# A nanobody against a fucolectin-domain protein, mutation by mutation

The surface this nanobody covers is made mostly of loops, with short helical stretches, and it mixes exposed aromatic rings with polar and charged side chains. It belongs to a fucolectin tachylectin-4 pentraxin-1 domain-containing protein from Euteleosteomorpha.

Target sequence, possibly one domain of the protein: FLFLYFFFLNVSYTGYPLPNVALKGEATQSSTLSFATASKAIDGRRNSFYSDGFCSHTAKDETNPWWRVDLQRSFTITAVKVTNRGDCCAERLDGAEIRIGNSLENNGNNNPRCASISHINAGKTYTFQCDGGSMEGRFVNVFLPGQKKTLTLCEVEVYAAPQNGNQNPR

Starting nanobody: QVQLVQSGGGLVQAGGSLRLSCAASVRVDSLLEIGWYRQAPGKQRELVADINKRGITYYADSGKGRFTISRDNAKNTVYLQMNRLKPEDTAVYYCHALYLGDDEEEAWGQGTQVTVSS

Nothing here has been assayed: all structures and effects on binding are model predictions. Numbering is sequential along each chain and follows no antibody scheme.

On the target, Leu33, Ser34 and Phe35 form one patch and Tyr50, Ser51 and Asp52 another. The binder's CDR3 loop meets a largely charged region that includes the target's His57, Lys60, Arg85, Cys88, Glu91 and Arg92. Each candidate is built from the running best and compared with it. Mutations always refer to the binder.

## Isoleucine in place of Asp50

The predicted effect is positive. In CDR2, Asp50 hydrogen-bonds to the target's Ser34 and rests against Phe35. Isoleucine keeps only the Phe35 contact, and the binder's Tyr37 also loses its hydrogen bond to the Ser34 backbone. A hydrocarbon side chain probably suits the aromatic ring well enough to outweigh those losses. This candidate becomes the running best.

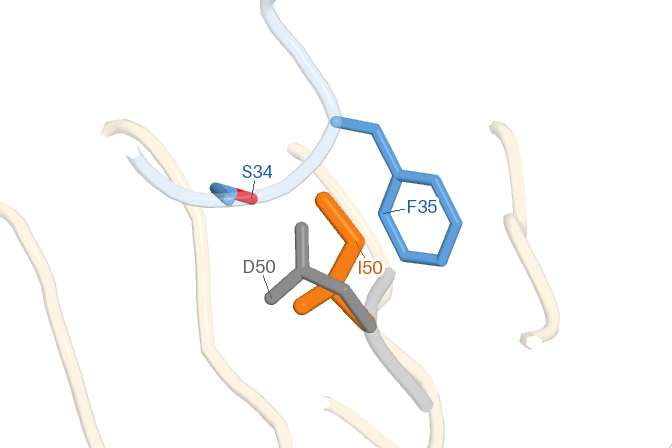
Isoleucine (orange) in place of Asp50 (gray), with the target's Ser34 and Phe35 (blue). The close-ups each come from a single predicted structure, whose polar contacts are dashed; the description keeps to bonds found in a majority of the models.

## Histidine in place of Leu32

This candidate is expected to be a much weaker binder. Leu32, in CDR1, lies against the target's Tyr50, and its backbone hydrogen-bonds to Ser51. Histidine only grazes this area, and despite new CDR2 contacts with Ser51, the binder's Glu104 loses its salt bridge to the target's Lys60. A polar ring seems a poor substitute for leucine here.

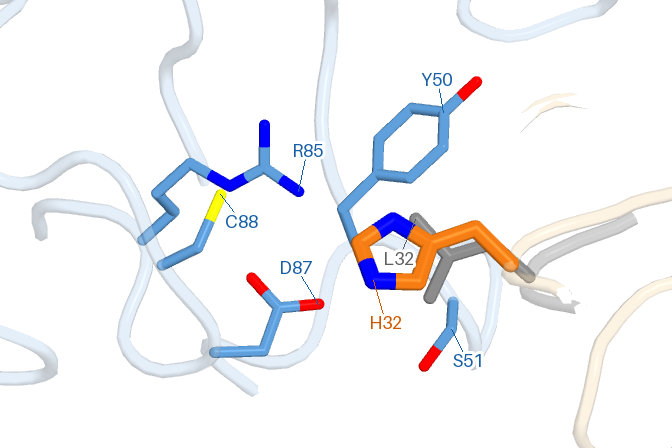
Histidine in place of Leu32, near the target's Tyr50, Ser51 and Asp87.

## Phenylalanine in place of both Tyr59 and Leu100

The predicted effect is strongly negative. Position 59, in CDR2, hardly reaches the target's Phe35 either way. In CDR3, Leu100 touches the target's Cys88, and phenylalanine extends to Asp87 as well. The binder regains the Tyr37 hydrogen bond but loses Leu32's bond to Ser51 and Glu104's bridge to Lys60. The larger ring may shift the binder, though neither mutation is isolated.

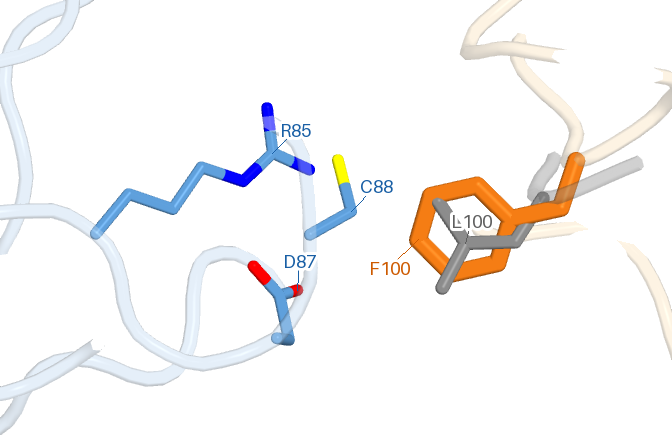
Phenylalanine in place of Leu100, with the target's Arg85, Asp87 and Cys88.

## Glutamine in place of Glu33, arginine in place of Glu106

This pair is expected to hurt badly, and no reliable binding arrangement emerges. Glu33, in CDR1, normally hydrogen-bonds to the target's Ser34 and Tyr50, while Glu106, in CDR3, rests against Lys60. Glutamine removes a charge, and arginine would bring positive charge beside a lysine. Either could be responsible.

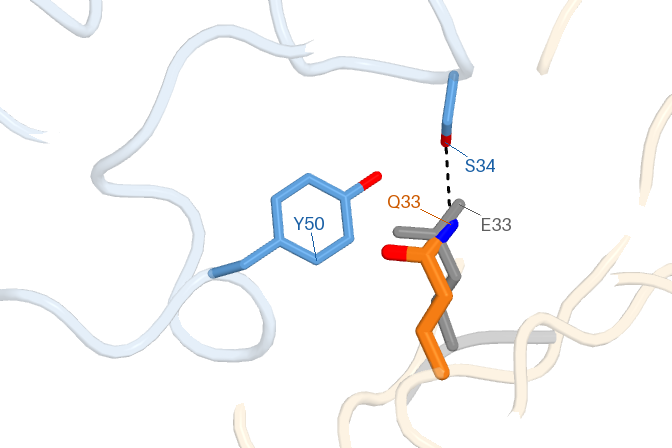
Glutamine in place of Glu33, with the target's Ser34 and Tyr50.

## Phenylalanine in place of Ile50, methionine in place of Leu100

A much weaker binder is expected. The new residues keep their respective target partners, Phe35 and Cys88, but the binder's Leu32 comes away from the target's Tyr50. Altered side-chain shapes may disturb the fit, although the contacts explain little of so large a drop.

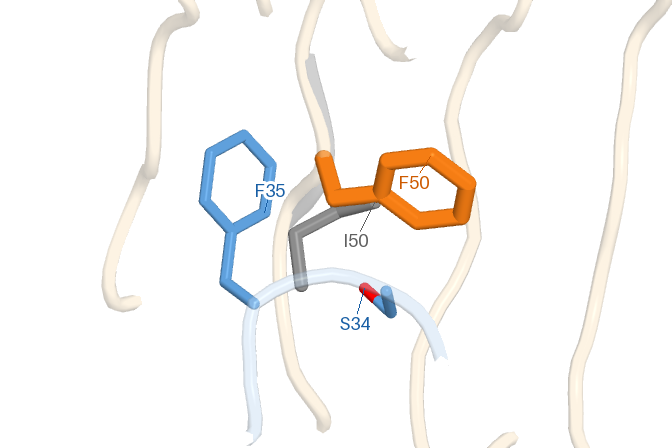
Phenylalanine in place of Ile50, beside the target's Ser34 and Phe35.

## Aspartate in place of Ile50, asparagine in place of Tyr58

The predicted effect is about neutral, so the running best stays. Both CDR2 positions touch the target's Phe35 before and after. Since aspartate earlier fared worse than isoleucine, asparagine may be compensating. At the least, position 58 does not appear to need a ring.

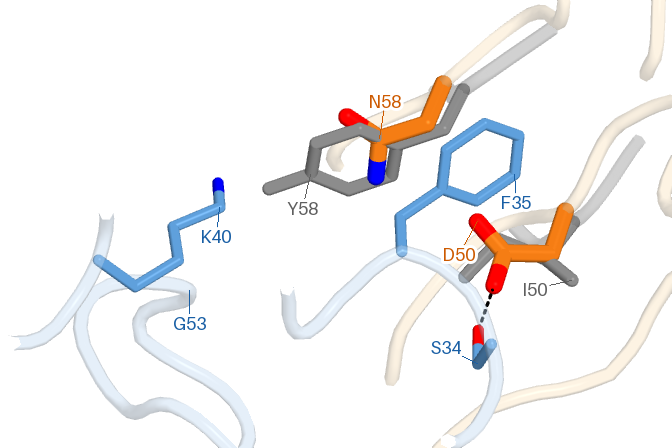
Aspartate in place of Ile50 and asparagine in place of Tyr58, near the target's Ser34 and Phe35.

## Aspartate in place of Glu33, tyrosine in place of Lys53

The predicted effect is sharply negative, and the binder's placement becomes uncertain. Aspartate keeps the charge but may be too short to link the target's Ser34 and Tyr50. Tyrosine adds bulk where Lys53, in CDR2, only brushes the target's Ser51. Their effects cannot be separated.

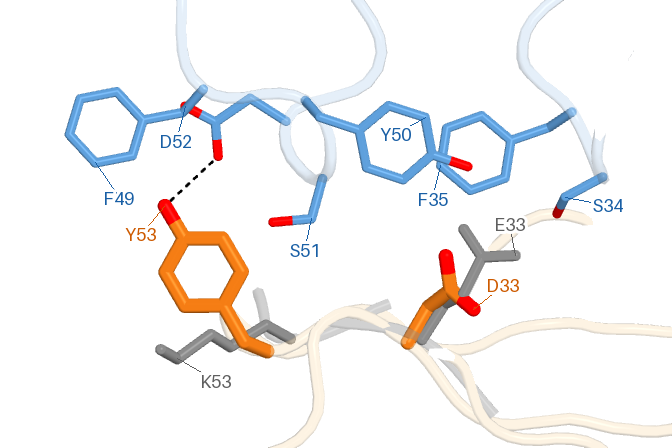
Aspartate in place of Glu33 and tyrosine in place of Lys53, with the target's Ser34, Tyr50 and Ser51.

## Tyrosine in place of Glu104

This mutation is expected to hurt greatly, leaving no trustworthy model of the complex. Glu104 forms salt bridges with the target's Lys60, Arg85 and Arg92 and hydrogen-bonds to His57. A neutral, bulky ring cannot balance that cluster of positive charge, which likely explains the loss.

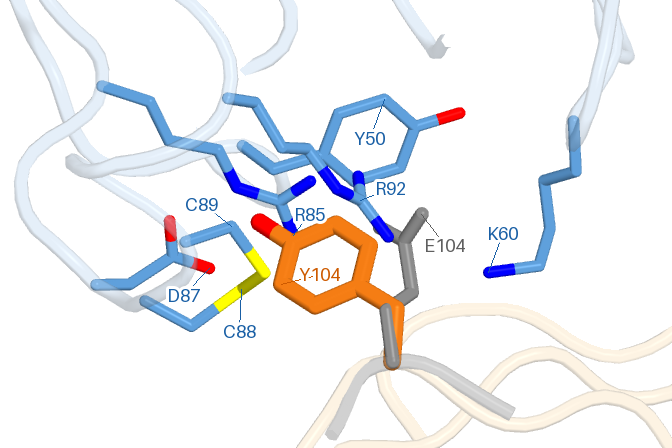
Tyrosine in place of Glu104, laid onto the earlier design's pose near the target's Lys60, Arg85 and Arg92.

## Serine in place of Leu98, glutamate in place of Asp103

The candidate is expected to be a far weaker binder, with no dependable docking position. In CDR3, Leu98 nestles against the target's Leu33 and Tyr50, and serine would give up most of that nonpolar surface. Asp103 pairs with the target's Arg92 but lies near the like-charged Glu91, a conflict glutamate would not remove. Either mutation may contribute.

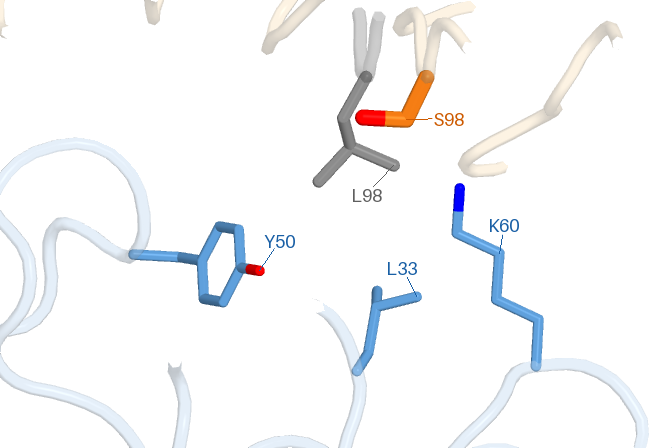
Serine in place of Leu98, with the target's Leu33, Tyr50 and Lys60.

## Leucine in place of Glu33

On its own, this mutation has a large negative predicted effect. Leucine touches the target's Phe35 but cannot make the hydrogen bonds to Ser34 and Tyr50. The neighboring Leu32 also loses hold of the target's Tyr50 and Ser51, suggesting that glutamate helps seat CDR1.

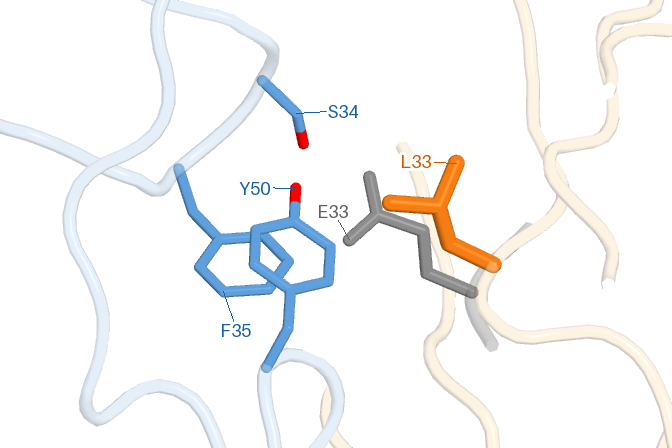
Leucine in place of Glu33, among the target's Ser34, Phe35 and Tyr50.

## Leucine in place of Tyr59, phenylalanine in place of Leu100

These mutations are expected to hurt considerably. Position 59 stays at the fringe, while Phe100 again reaches the target's Asp87 and Cys88. The binder's Leu32 and Glu104 lose the same interactions as in the earlier Phe100 candidate. The repetition casts suspicion on phenylalanine, but both candidates also give up Tyr59.

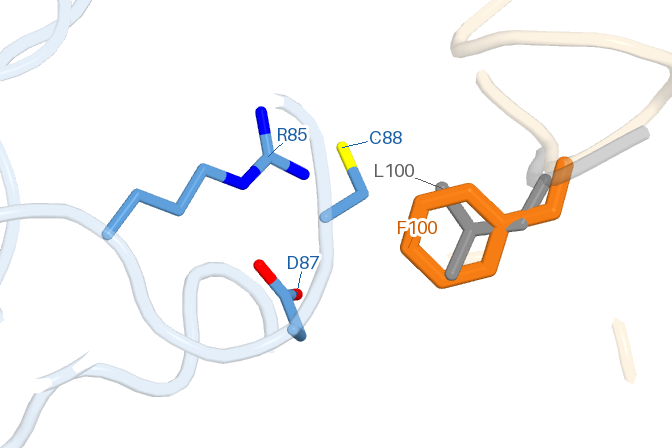
Phenylalanine in place of Leu100, near the target's Arg85, Asp87 and Cys88.

## Leucine in place of Glu33, asparagine in place of Tyr58

The predicted effect is heavily negative, and the model cannot place the binder with confidence. Leucine at 33, unable to hydrogen-bond to the target's Ser34 and Tyr50, is already damaging alone. Asparagine at 58, the position beside Phe35, does not rescue it.

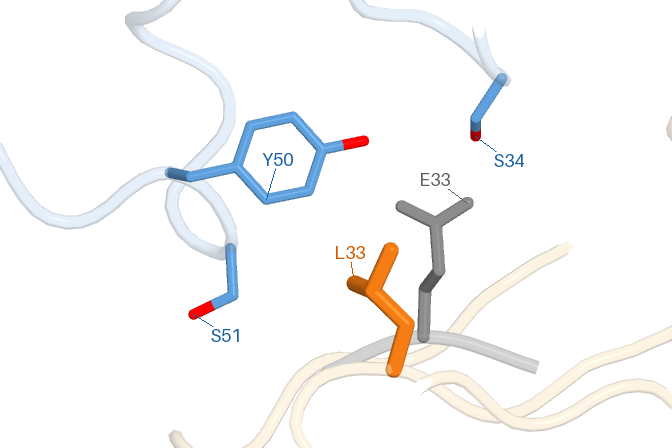
Leucine in place of Glu33, with the target's Ser34, Tyr50 and Ser51.

## Asparagine in place of Leu32, arginine in place of Lys53

A far weaker binder is expected. Both new residues touch the target's Ser51, and Asn32 still meets Tyr50. However, the backbone hydrogen bond from position 32 disappears, as does Glu104's bridge to the target's Lys60. The resemblance to the histidine candidate suggests that position 32 prefers a nonpolar residue, though arginine may share the blame.

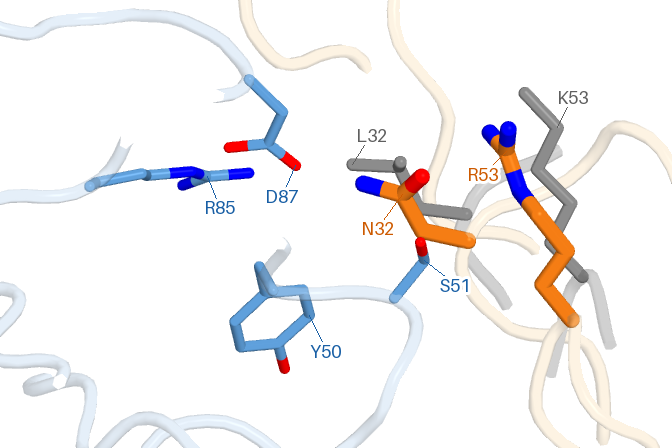
Asparagine in place of Leu32 and arginine in place of Lys53, near the target's Tyr50 and Ser51.

## Asparagine in place of Glu33

This is expected to hurt severely, and no credible complex is obtained. Asparagine can hydrogen-bond, but it is shorter than glutamate and uncharged. Polarity alone is apparently not enough to engage the target's Ser34 and Tyr50.

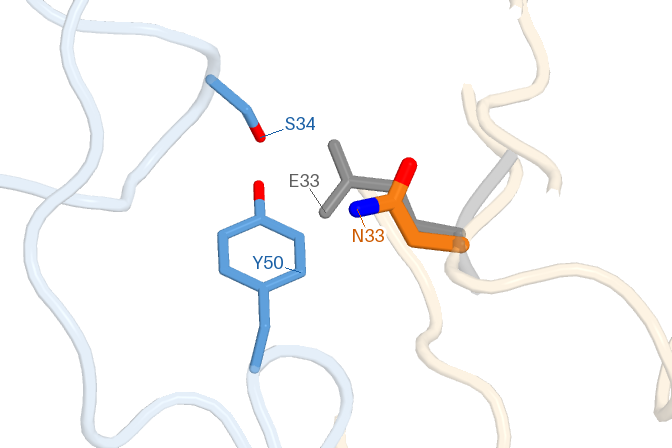
Asparagine in place of Glu33, with the target's Ser34 and Tyr50.

## Asparagine in place of Tyr58, histidine in place of Asp103

This candidate is expected to be a stronger binder. Asn58 keeps the contact with the target's Phe35. Histidine gives up the salt bridge to Arg92, but it rests against Cys89 and hydrogen-bonds to Glu91, which aspartate would tend to repel. The binder's Lys53 also settles against Ser51, while Glu104 lies less snugly against His57.

Relief of repulsion is a plausible reason for the gain, but neither mutation is tested alone. Both carry forward into the new running best.

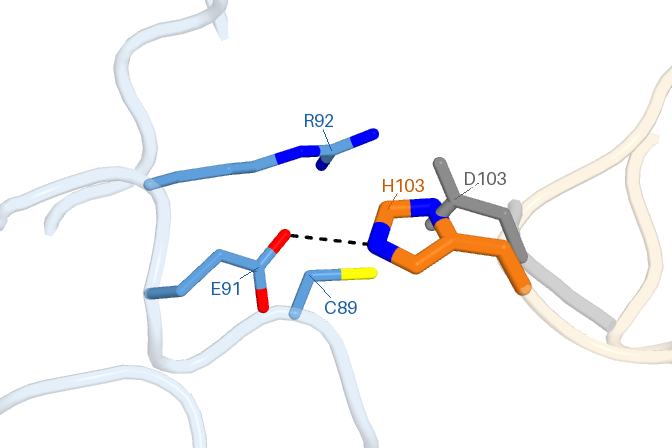
Histidine in place of Asp103, with the target's Cys89, Glu91 and Arg92.

## Serine in place of Asn52

The predicted effect is essentially nil. Asn52, in CDR2, hydrogen-bonds to the backbone of the target's Ser51, which serine scarcely reaches. Glu104 meanwhile regains its closer fit against the target's His57. The lost bond seems dispensable or offset, and the running best keeps asparagine.

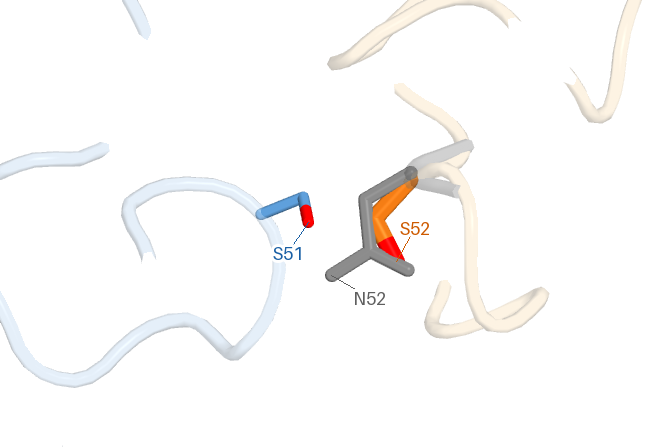
Serine in place of Asn52, beside the target's Ser51.

## Tyrosine in place of Glu33

A much weaker binder is expected, again with no reliable placement. Tyrosine offers a hydroxyl, but its large, neutral ring probably cannot reproduce glutamate's hydrogen bonds to the target's Ser34 and Tyr50.

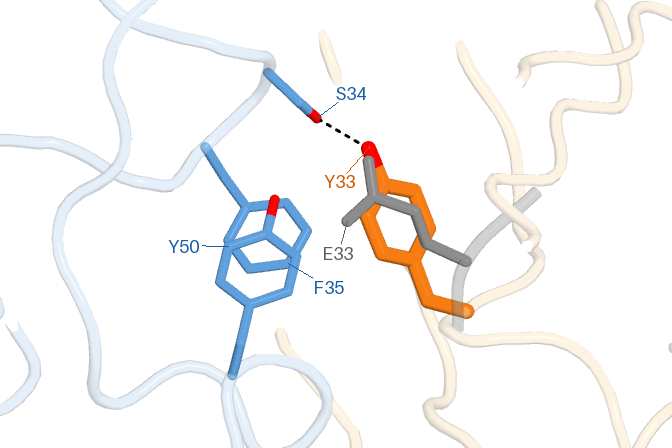
Tyrosine in place of Glu33, with the target's Ser34, Phe35 and Tyr50.

## The final design

The best design overall carries isoleucine in place of Asp50, asparagine in place of Tyr58 and histidine in place of Asp103. It is expected to be a much stronger binder than the starting nanobody, and its interface is modelled with confidence.

Final sequence: QVQLVQSGGGLVQAGGSLRLSCAASVRVDSLLEIGWYRQAPGKQRELVAIINKRGITNYADSGKGRFTISRDNAKNTVYLQMNRLKPEDTAVYYCHALYLGDHEEEAWGQGTQVTVSS

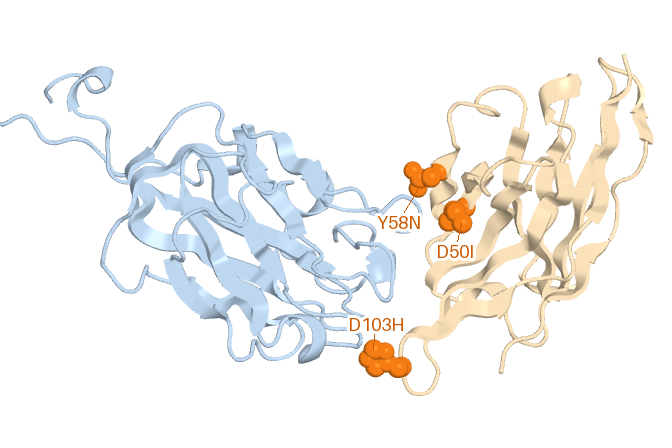
The final complex, with the target pale blue, the binder pale orange and the side chains that differ from the start as orange spheres.

## What this target wants from a binder

The predictions favor glutamate at two binder positions: 33, hydrogen-bonding to the target's Ser34 and Tyr50, and 104, facing its Lys60, Arg85 and Arg92. Every candidate that replaces either fares far worse.

Around these anchors, they favor aliphatic side chains: Leu32 against the target's Tyr50, and Ile50 against Phe35. Leu98 and Leu100 also look worth keeping, though they are only changed alongside other residues. Asn58 beside the target's Phe35 and His103 beside its Glu91 are favored as a pair, while binder position 52 accepts asparagine or serine.

The predictions argue against losing either anchoring glutamate or making position 32 polar, and, less certainly, against aromatic bulk at 50 or 100 and negative charge near the target's Glu91.